The starting design was a 92-residue minibinder that laid two helices against a potassium channel tetramerisation-type BTB domain-containing protein from Caenorhabditis bovis.

Target sequence: MMKPAISIESGTPVFHRMQLKSAQKEDATPHHGRDLINLNVGGTRFTTFYNTLLNARSSYFENFICGDGNTGVIYLFEQRVIKDETGAVFINRDGLLFSYVLQFMRDRQKCVLPADRNILEMLMRESEFFGIESFKNIIIERLRSIEKEI

Starting design: GPEDLSPEEREQERREFEEFAAQLEVVMADLRRRIEATEAEIAAAEAEPGSEETRRELRSLRRRLRNYRLALRYNEDLYELTQEELRELARA

Computed backbone of the complex, before any changes:
Amino acid sequence: MMKPAISIESGTPVFHRMQLKSAQKEDATPHHGRDLINLNVGGTRFTTFYNTLLNARSSYFENFICGDGNTGVIYLFEQRVIKDETGAVFINRDGLLFSYVLQFMRDRQKCVLPADRNILEMLMRESEFFGIESFKNIIIERLRSIEKEI
Amino acid sequence: GPEDLSPEEREQERREFEEFAAQLEVVMADLRRRIEATEAEIAAAEAEPGSEETRRELRSLRRRLRNYRLALRYNEDLYELTQEELRELARA
């Protein structure tokens, strides 16, 4: 028999009653790795798995998402995010550039980078903001490759 | 309140609270293990020669440790509240 994954049922009346009684200042809302999270990046909407964000090793997302979606529970620290009117987590960055960031988080080395040097420089800034070293590294390598082809 | 519930409703609530408490016990045990593992990783990284890579790793590990400790405290609070409810149901 396969060992069950660690879980907490956060949608139950018991959970909600205990959460309301809690005196803790930082609510740590439980999620599973395949739960969906909605993001609003500069007005552009994205939906992905919690695990996609957690596995990216992004220092930005790690400020408000913590855990292990494969064998455990993921916690969202609700007080550390701003939500728009639909409940999506708001990120004050360029949504068009974020499509490349999210592609990298999903596809890693299979992601497709643009050829335009100016867009690559802007993506460098996004890699630094989200704190994704592996993404920064492939952008640096691409920029070096462009310089060698002068 | 518990005094407002039928005997059948009390038994159902007891079962739900017991199930929730059991879930919290498993989660808290896992968080304690992850805290210990993270503490060991920090100690190992602190023993290495200083570098920009090591400093970045330490910042990430320390953030992770802080967040695991906060999550543990949150679940411990829920656990204590759940145990209080079970004690109230047992007195009725």

Helix 1 rested mainly on the target's hydrophobic Ile6, Ile8, Val14, Phe15 and Met18. Helix 2 ran from salt bridges with target Glu133 and Glu62, across Cys66, Tyr75 and Phe77, to Lys21. All structures and effects here were computed, and none was confirmed by experiment.

## Candidate 1

Phe17Asp, Tyr74Ser and Asn75Leu came together. In the binder, Phe17 lay against target Val14, Arg17 and Met18, while Tyr74 and Asn75 hydrogen-bonded to target Gln19 and Tyr75, respectively. Computed binding went down sharply, and no reliable pose emerged. Stripping away aromatic surface may have hurt, but the changes could not be separated.

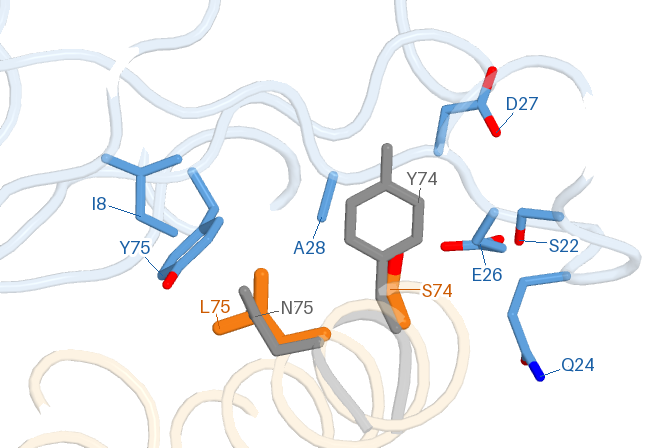
Tyr74Ser and Asn75Leu on the earlier pose near target Gln24, Asp27 and Tyr75, with old side chains gray, new ones orange and target residues blue. In every panel, a dashed line is a polar contact in that particular model; a bond that most other predictions lack is treated as absent in the text.

## Candidate 2

Phe17Met altered the same hydrophobic contact, while Arg34Gln and Glu85Ile replaced residues salt-bridged to target Asp68 and Lys21. The set was predicted to diminish binding greatly. The binder's placement became uncertain, plausibly because neutral side chains could not maintain those charge pairs.

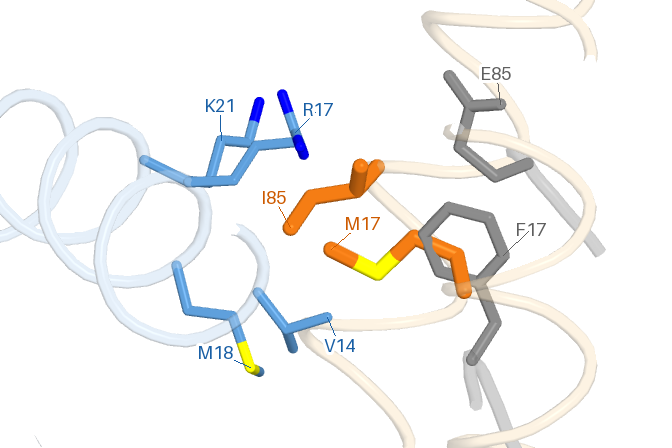
Phe17Met and Glu85Ile with target Val14, Arg17, Met18 and Lys21.

## Candidate 3

Leu81Ile changed a helix 2 residue that leaned on target Lys21 and Ser22. Computed binding went down. Isoleucine kept those neighbors and added Met18, but the binder's distant Arg34 lost its salt bridge to target Asp68. Branching closer to the backbone may have disturbed how the helices sat.

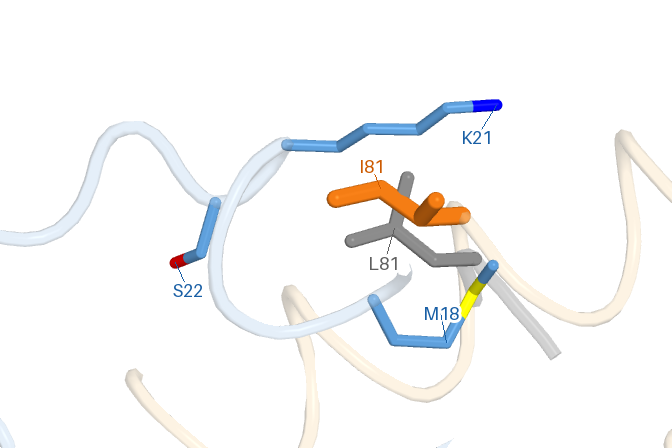
Leu81Ile beside target Met18, Lys21 and Ser22.

## Candidate 4

Arg63Phe replaced a helix 2 arginine that touched target Ser59 and Asn63 and paired with Glu62. This alone sent computed binding far down, leaving no trustworthy pose. That polar patch probably needed the charge and hydrogen-bond donors that a phenyl ring lacks.

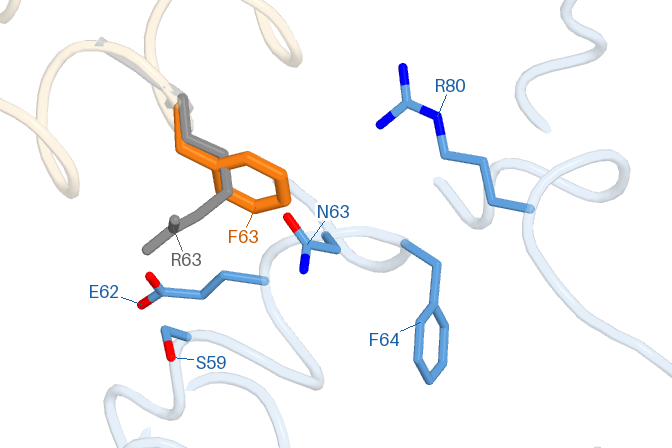
Arg63Phe on the earlier pose, near target Ser59, Glu62 and Asn63.

## Candidate 5

On helix 1, Glu16Asn changed a residue that only grazed target Val14. It was predicted to diminish binding. Asparagine was equally peripheral, yet binder Arg34 lost its salt bridge, and Leu70 and Ala71 came off target Phe77 and Tyr75. The local contacts did not explain this.

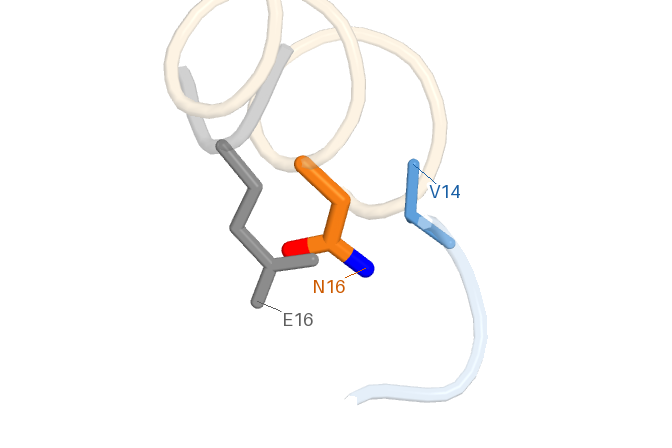
Glu16Asn beside target Val14.

## Candidate 6

Phe17Asp returned with Arg64Gln and Arg73Glu. Binder Phe17 covered the target's Val14 and Met18, whereas the arginines merely brushed its Cys66 and Gln24. Computed binding fell steeply, with no dependable pose. A carboxylate facing hydrophobic surface was a likely liability, though it was never tested alone.

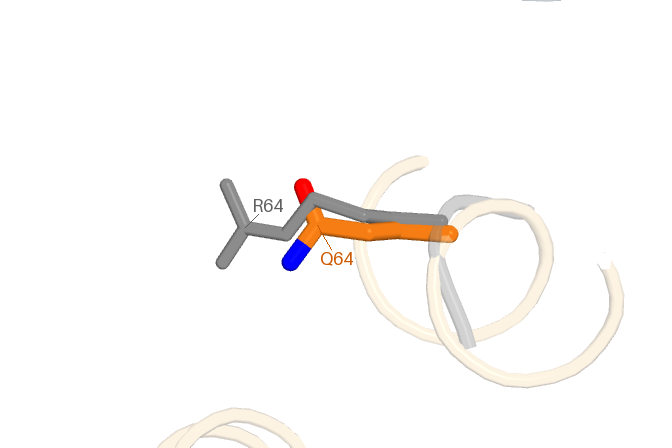
Arg64Gln on the earlier pose, with no target residue close enough to draw.

## Candidate 7

Arg64Asn and Leu70Phe changed helix 2 where it skimmed target Cys66 and rested on Phe77. The prediction was a large loss of binding. No convincing pose remained to inspect, but the bulkier ring may have crowded the target's Phe77.

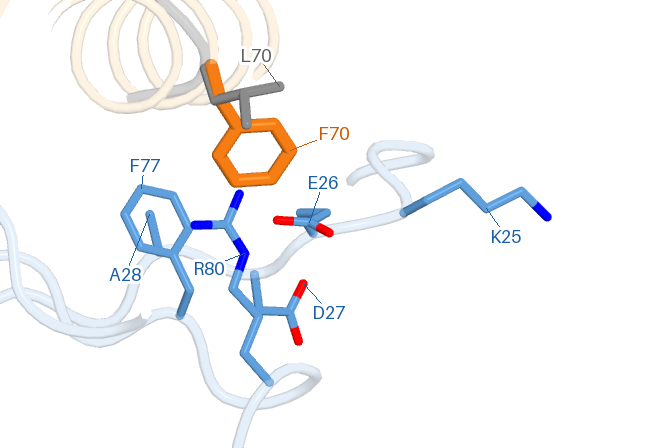
Leu70Phe on the earlier pose, near target Glu26, Phe77 and Arg80.

## Candidate 8

Tyr68Phe and Ala71Val altered the middle of helix 2, where tyrosine met target Cys66 and Gly67 and alanine met Tyr75. Computed binding went up, and this became the running best. Binder Phe68 kept the tyrosine's partners, and Val71 reached both target Tyr75 and Phe77, although binder Leu31 and Leu70 lost touch with those rings. Valine may have filled the space better, but removing the hydroxyl could also have contributed.

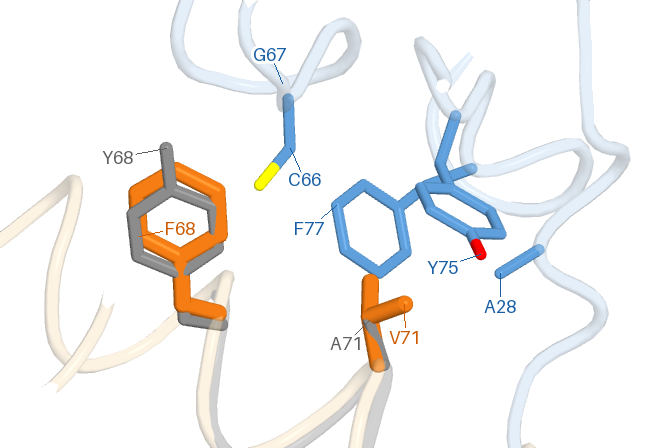
Ala71Val and Tyr68Phe with target Cys66, Gly67, Tyr75 and Phe77.

## Candidate 9

Arg64Glu, Asn67Arg and Tyr74Thr all fell on helix 2. Arg64 now paired with target Glu62 near Arg57; Asn67 hydrogen-bonded to target Arg80 and the Glu62 backbone; Tyr74 engaged target Gln19, Asp27 and Ala28. Predicted binding dropped heavily. In a shifted pose, Glu64 had no steady partner, Arg67 grazed target Ile82, and Thr74 met target Arg80. Repulsion from target Glu62 and Arg80 may have displaced the helix.

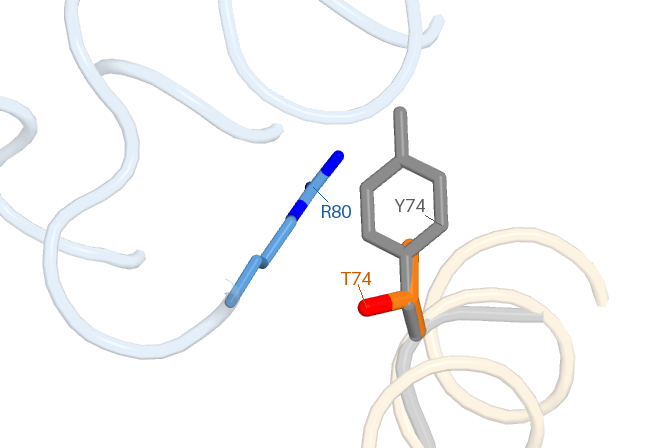
Tyr74Thr near target Arg80, with the old binder laid onto the new pose.

## Candidate 10

Tyr74Lys removed the ring lying on target Asp27 and Ala28, and Leu81Ile revisited the contact with target Lys21 and Ser22. Together they were predicted to diminish binding severely. Lys74 formed a salt bridge with target Asp27 and Ile81 reached Met18, but the binder shifted, breaking Arg34's hydrogen bond to target Thr71 and Arg56's bridge to Glu133. Those losses perhaps outweighed the new pairing.

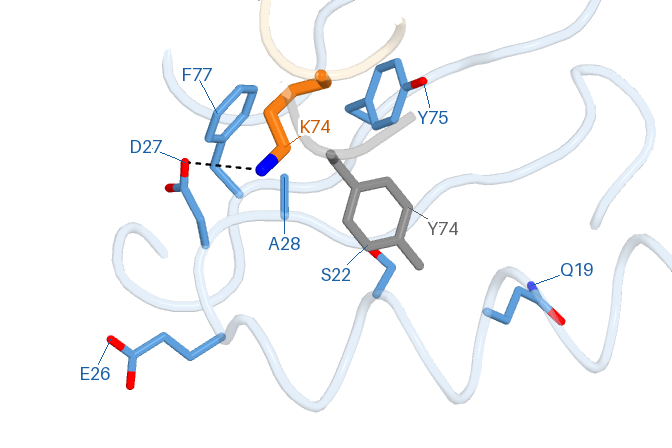
Tyr74Lys among target Gln19, Asp27, Ala28 and Tyr75.

## Candidate 11

Phe17Asn, Val26Ala and Phe68Thr shrank side chains that covered, respectively, the target's Val14 and Met18, its Ile6, and its Cys66 and Gly67. Computed binding went far down, and the binder could not be placed reliably. Too much nonpolar surface had probably gone at once.

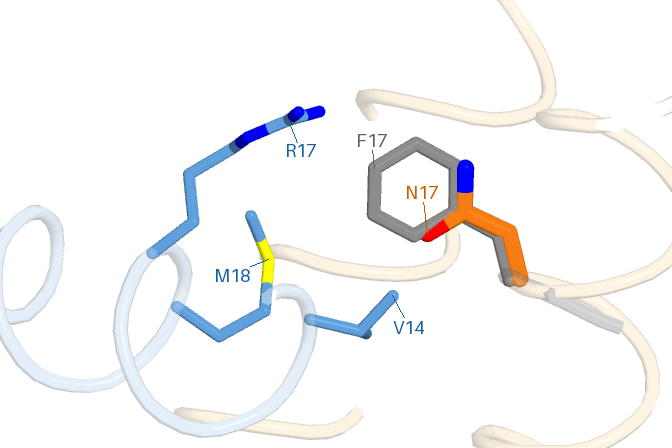
Phe17Asn on the earlier pose, near target Val14, Arg17 and Met18.

## Candidate 12

Tyr74Lys appeared again, with Phe20Met and Leu78Ala. Binder Tyr74 hydrogen-bonded to target Gln19, Phe20 sat on target Val14, Phe15 and Met18, and Leu78 also touched Met18. The combination was predicted to boost binding and became the running best.

Met20 retained target Met18, while Lys74 and Ala78 only brushed target Glu26 and Met18. The pose shifted, giving up some helix 1 packing but returning Leu31 to target Tyr75 and letting Arg34 and Arg64 hydrogen-bond to the target backbone at Val73 and Gly67. The gain likely came from this reseating, with no single change clearly responsible.

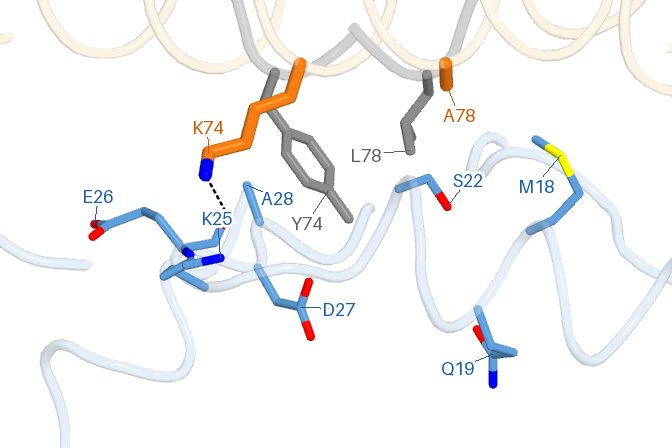
Tyr74Lys and Leu78Ala with target Met18, Gln19, Glu26 and Asp27.

## Candidate 13

Lys74Leu replaced the new lysine, which scarcely reached target Glu26. Down went computed binding, by a wide margin. Leu74 touched target Tyr75 and made a backbone hydrogen bond to Ser22, but the binder moved, losing Leu31's contact with target Tyr75 and Arg34's bond to Val73. Lysine may have suited this acidic loop better than its sparse contacts suggested.

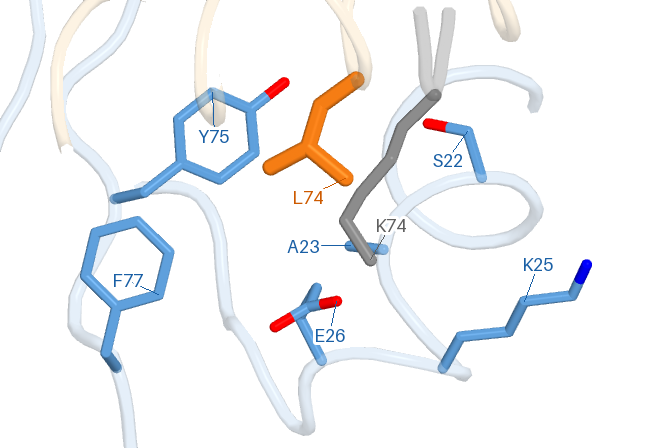
Lys74Leu with target Ser22, Glu26 and Tyr75.

## Candidate 14

Lys74Leu was joined by Leu81Gln and Thr82Ala. Binder Lys74 skimmed target Glu26, Leu81 rested on target Met18 and Lys21, and Thr82 just reached Met18. Predicted binding again went down steeply. Leu74 and Ala82 made only glancing contacts, Gln81 kept just target Lys21, and the shifted binder lost its bonds to the target's Val73 and Gly67 backbone. Lys74Leu had been costly alone, so the other changes could not be judged.

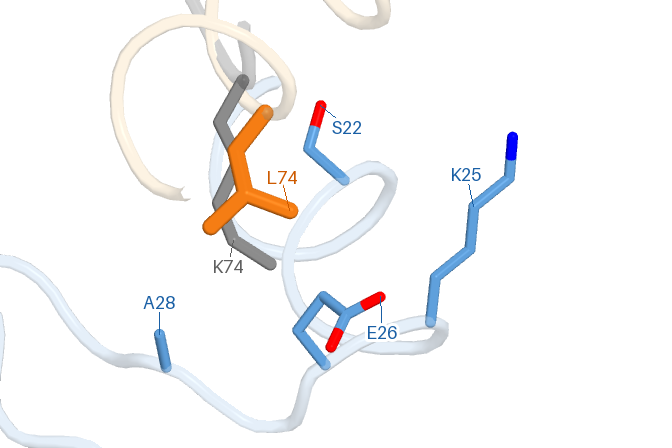
Lys74Leu near target Ser22, Lys25, Glu26 and Ala28.

## Candidate 15

Arg73Asp reversed the charge of a helix 2 residue with no lasting target contact. Computed binding went up, making this the running best. Asp73 formed a salt bridge with target Lys25, whose backbone accepted a hydrogen bond from binder Lys74. As the pose shifted, binder Phe17 moved from target Val14 to Ile8, and Glu13 lost its bridge to target Arg17. Offering Lys25 an opposite charge probably drew its loop against the helix.

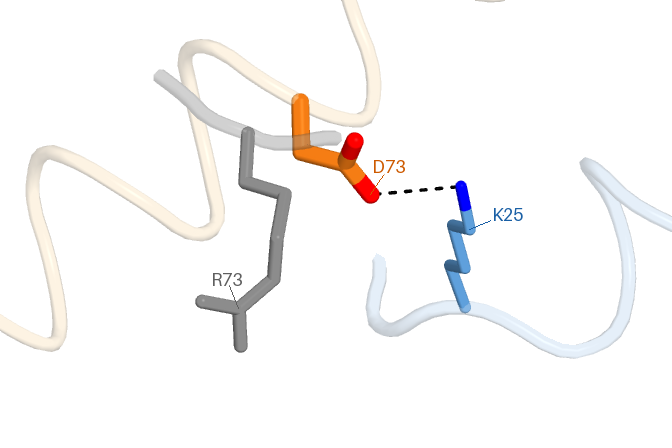
Arg73Asp beside target Lys25.

## Candidate 16

Near the end of helix 2, Glu88Leu replaced a glutamate resting on target Thr12. Computed binding stayed about level, and the change was not kept. Leucine found no steady partner, suggesting that this edge contact mattered little.

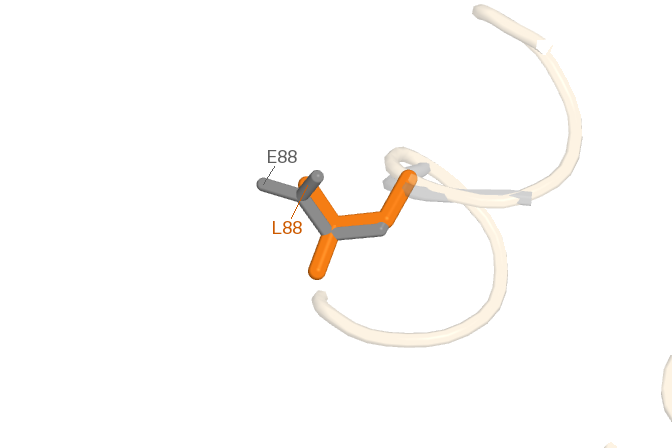
Glu88Leu with the old binder laid onto the new pose and no target residue close enough to draw.

## What the predictions favor

Candidate 15 was the overall best, carrying Phe20Met, Tyr68Phe, Ala71Val, Arg73Asp, Tyr74Lys and Leu78Ala. Its interface was confidently modelled, and its computed binding stood far above that of the start.

Final design: GPEDLSPEEREQERREFEEMAAQLEVVMADLRRRIEATEAEIAAAEAEPGSEETRRELRSLRRRLRNFRLVLDKNEDAYELTQEELRELARA

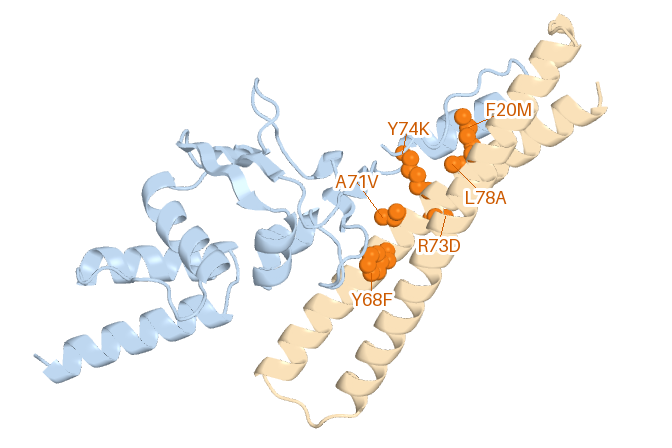
The final complex, with the target pale blue, the binder pale orange and side chains that differ from the start as orange spheres.

The predictions favor a hydrophobic center, with binder Leu31, Phe68, Leu70 and Val71 covering the target's Cys66, Tyr75 and Phe77. Binder Phe17, Met20 and Leu81 add nonpolar cover for the target's N-terminal region. Around these, complementary polar groups are favored: binder Arg34 for target Asp68, Arg63 for Glu62, Asn67 for Arg80, Asp73 and Asp77 for Lys25, and, in this background, Lys74 for Asp27.

The predictions argue against Arg63Phe, Lys74Leu, Leu81Ile and Glu16Asn, each costly alone, and less certainly against replacing binder Phe17, which was only changed in combination. They favor changes that leave both helices well seated, since a new local contact often came with losses elsewhere.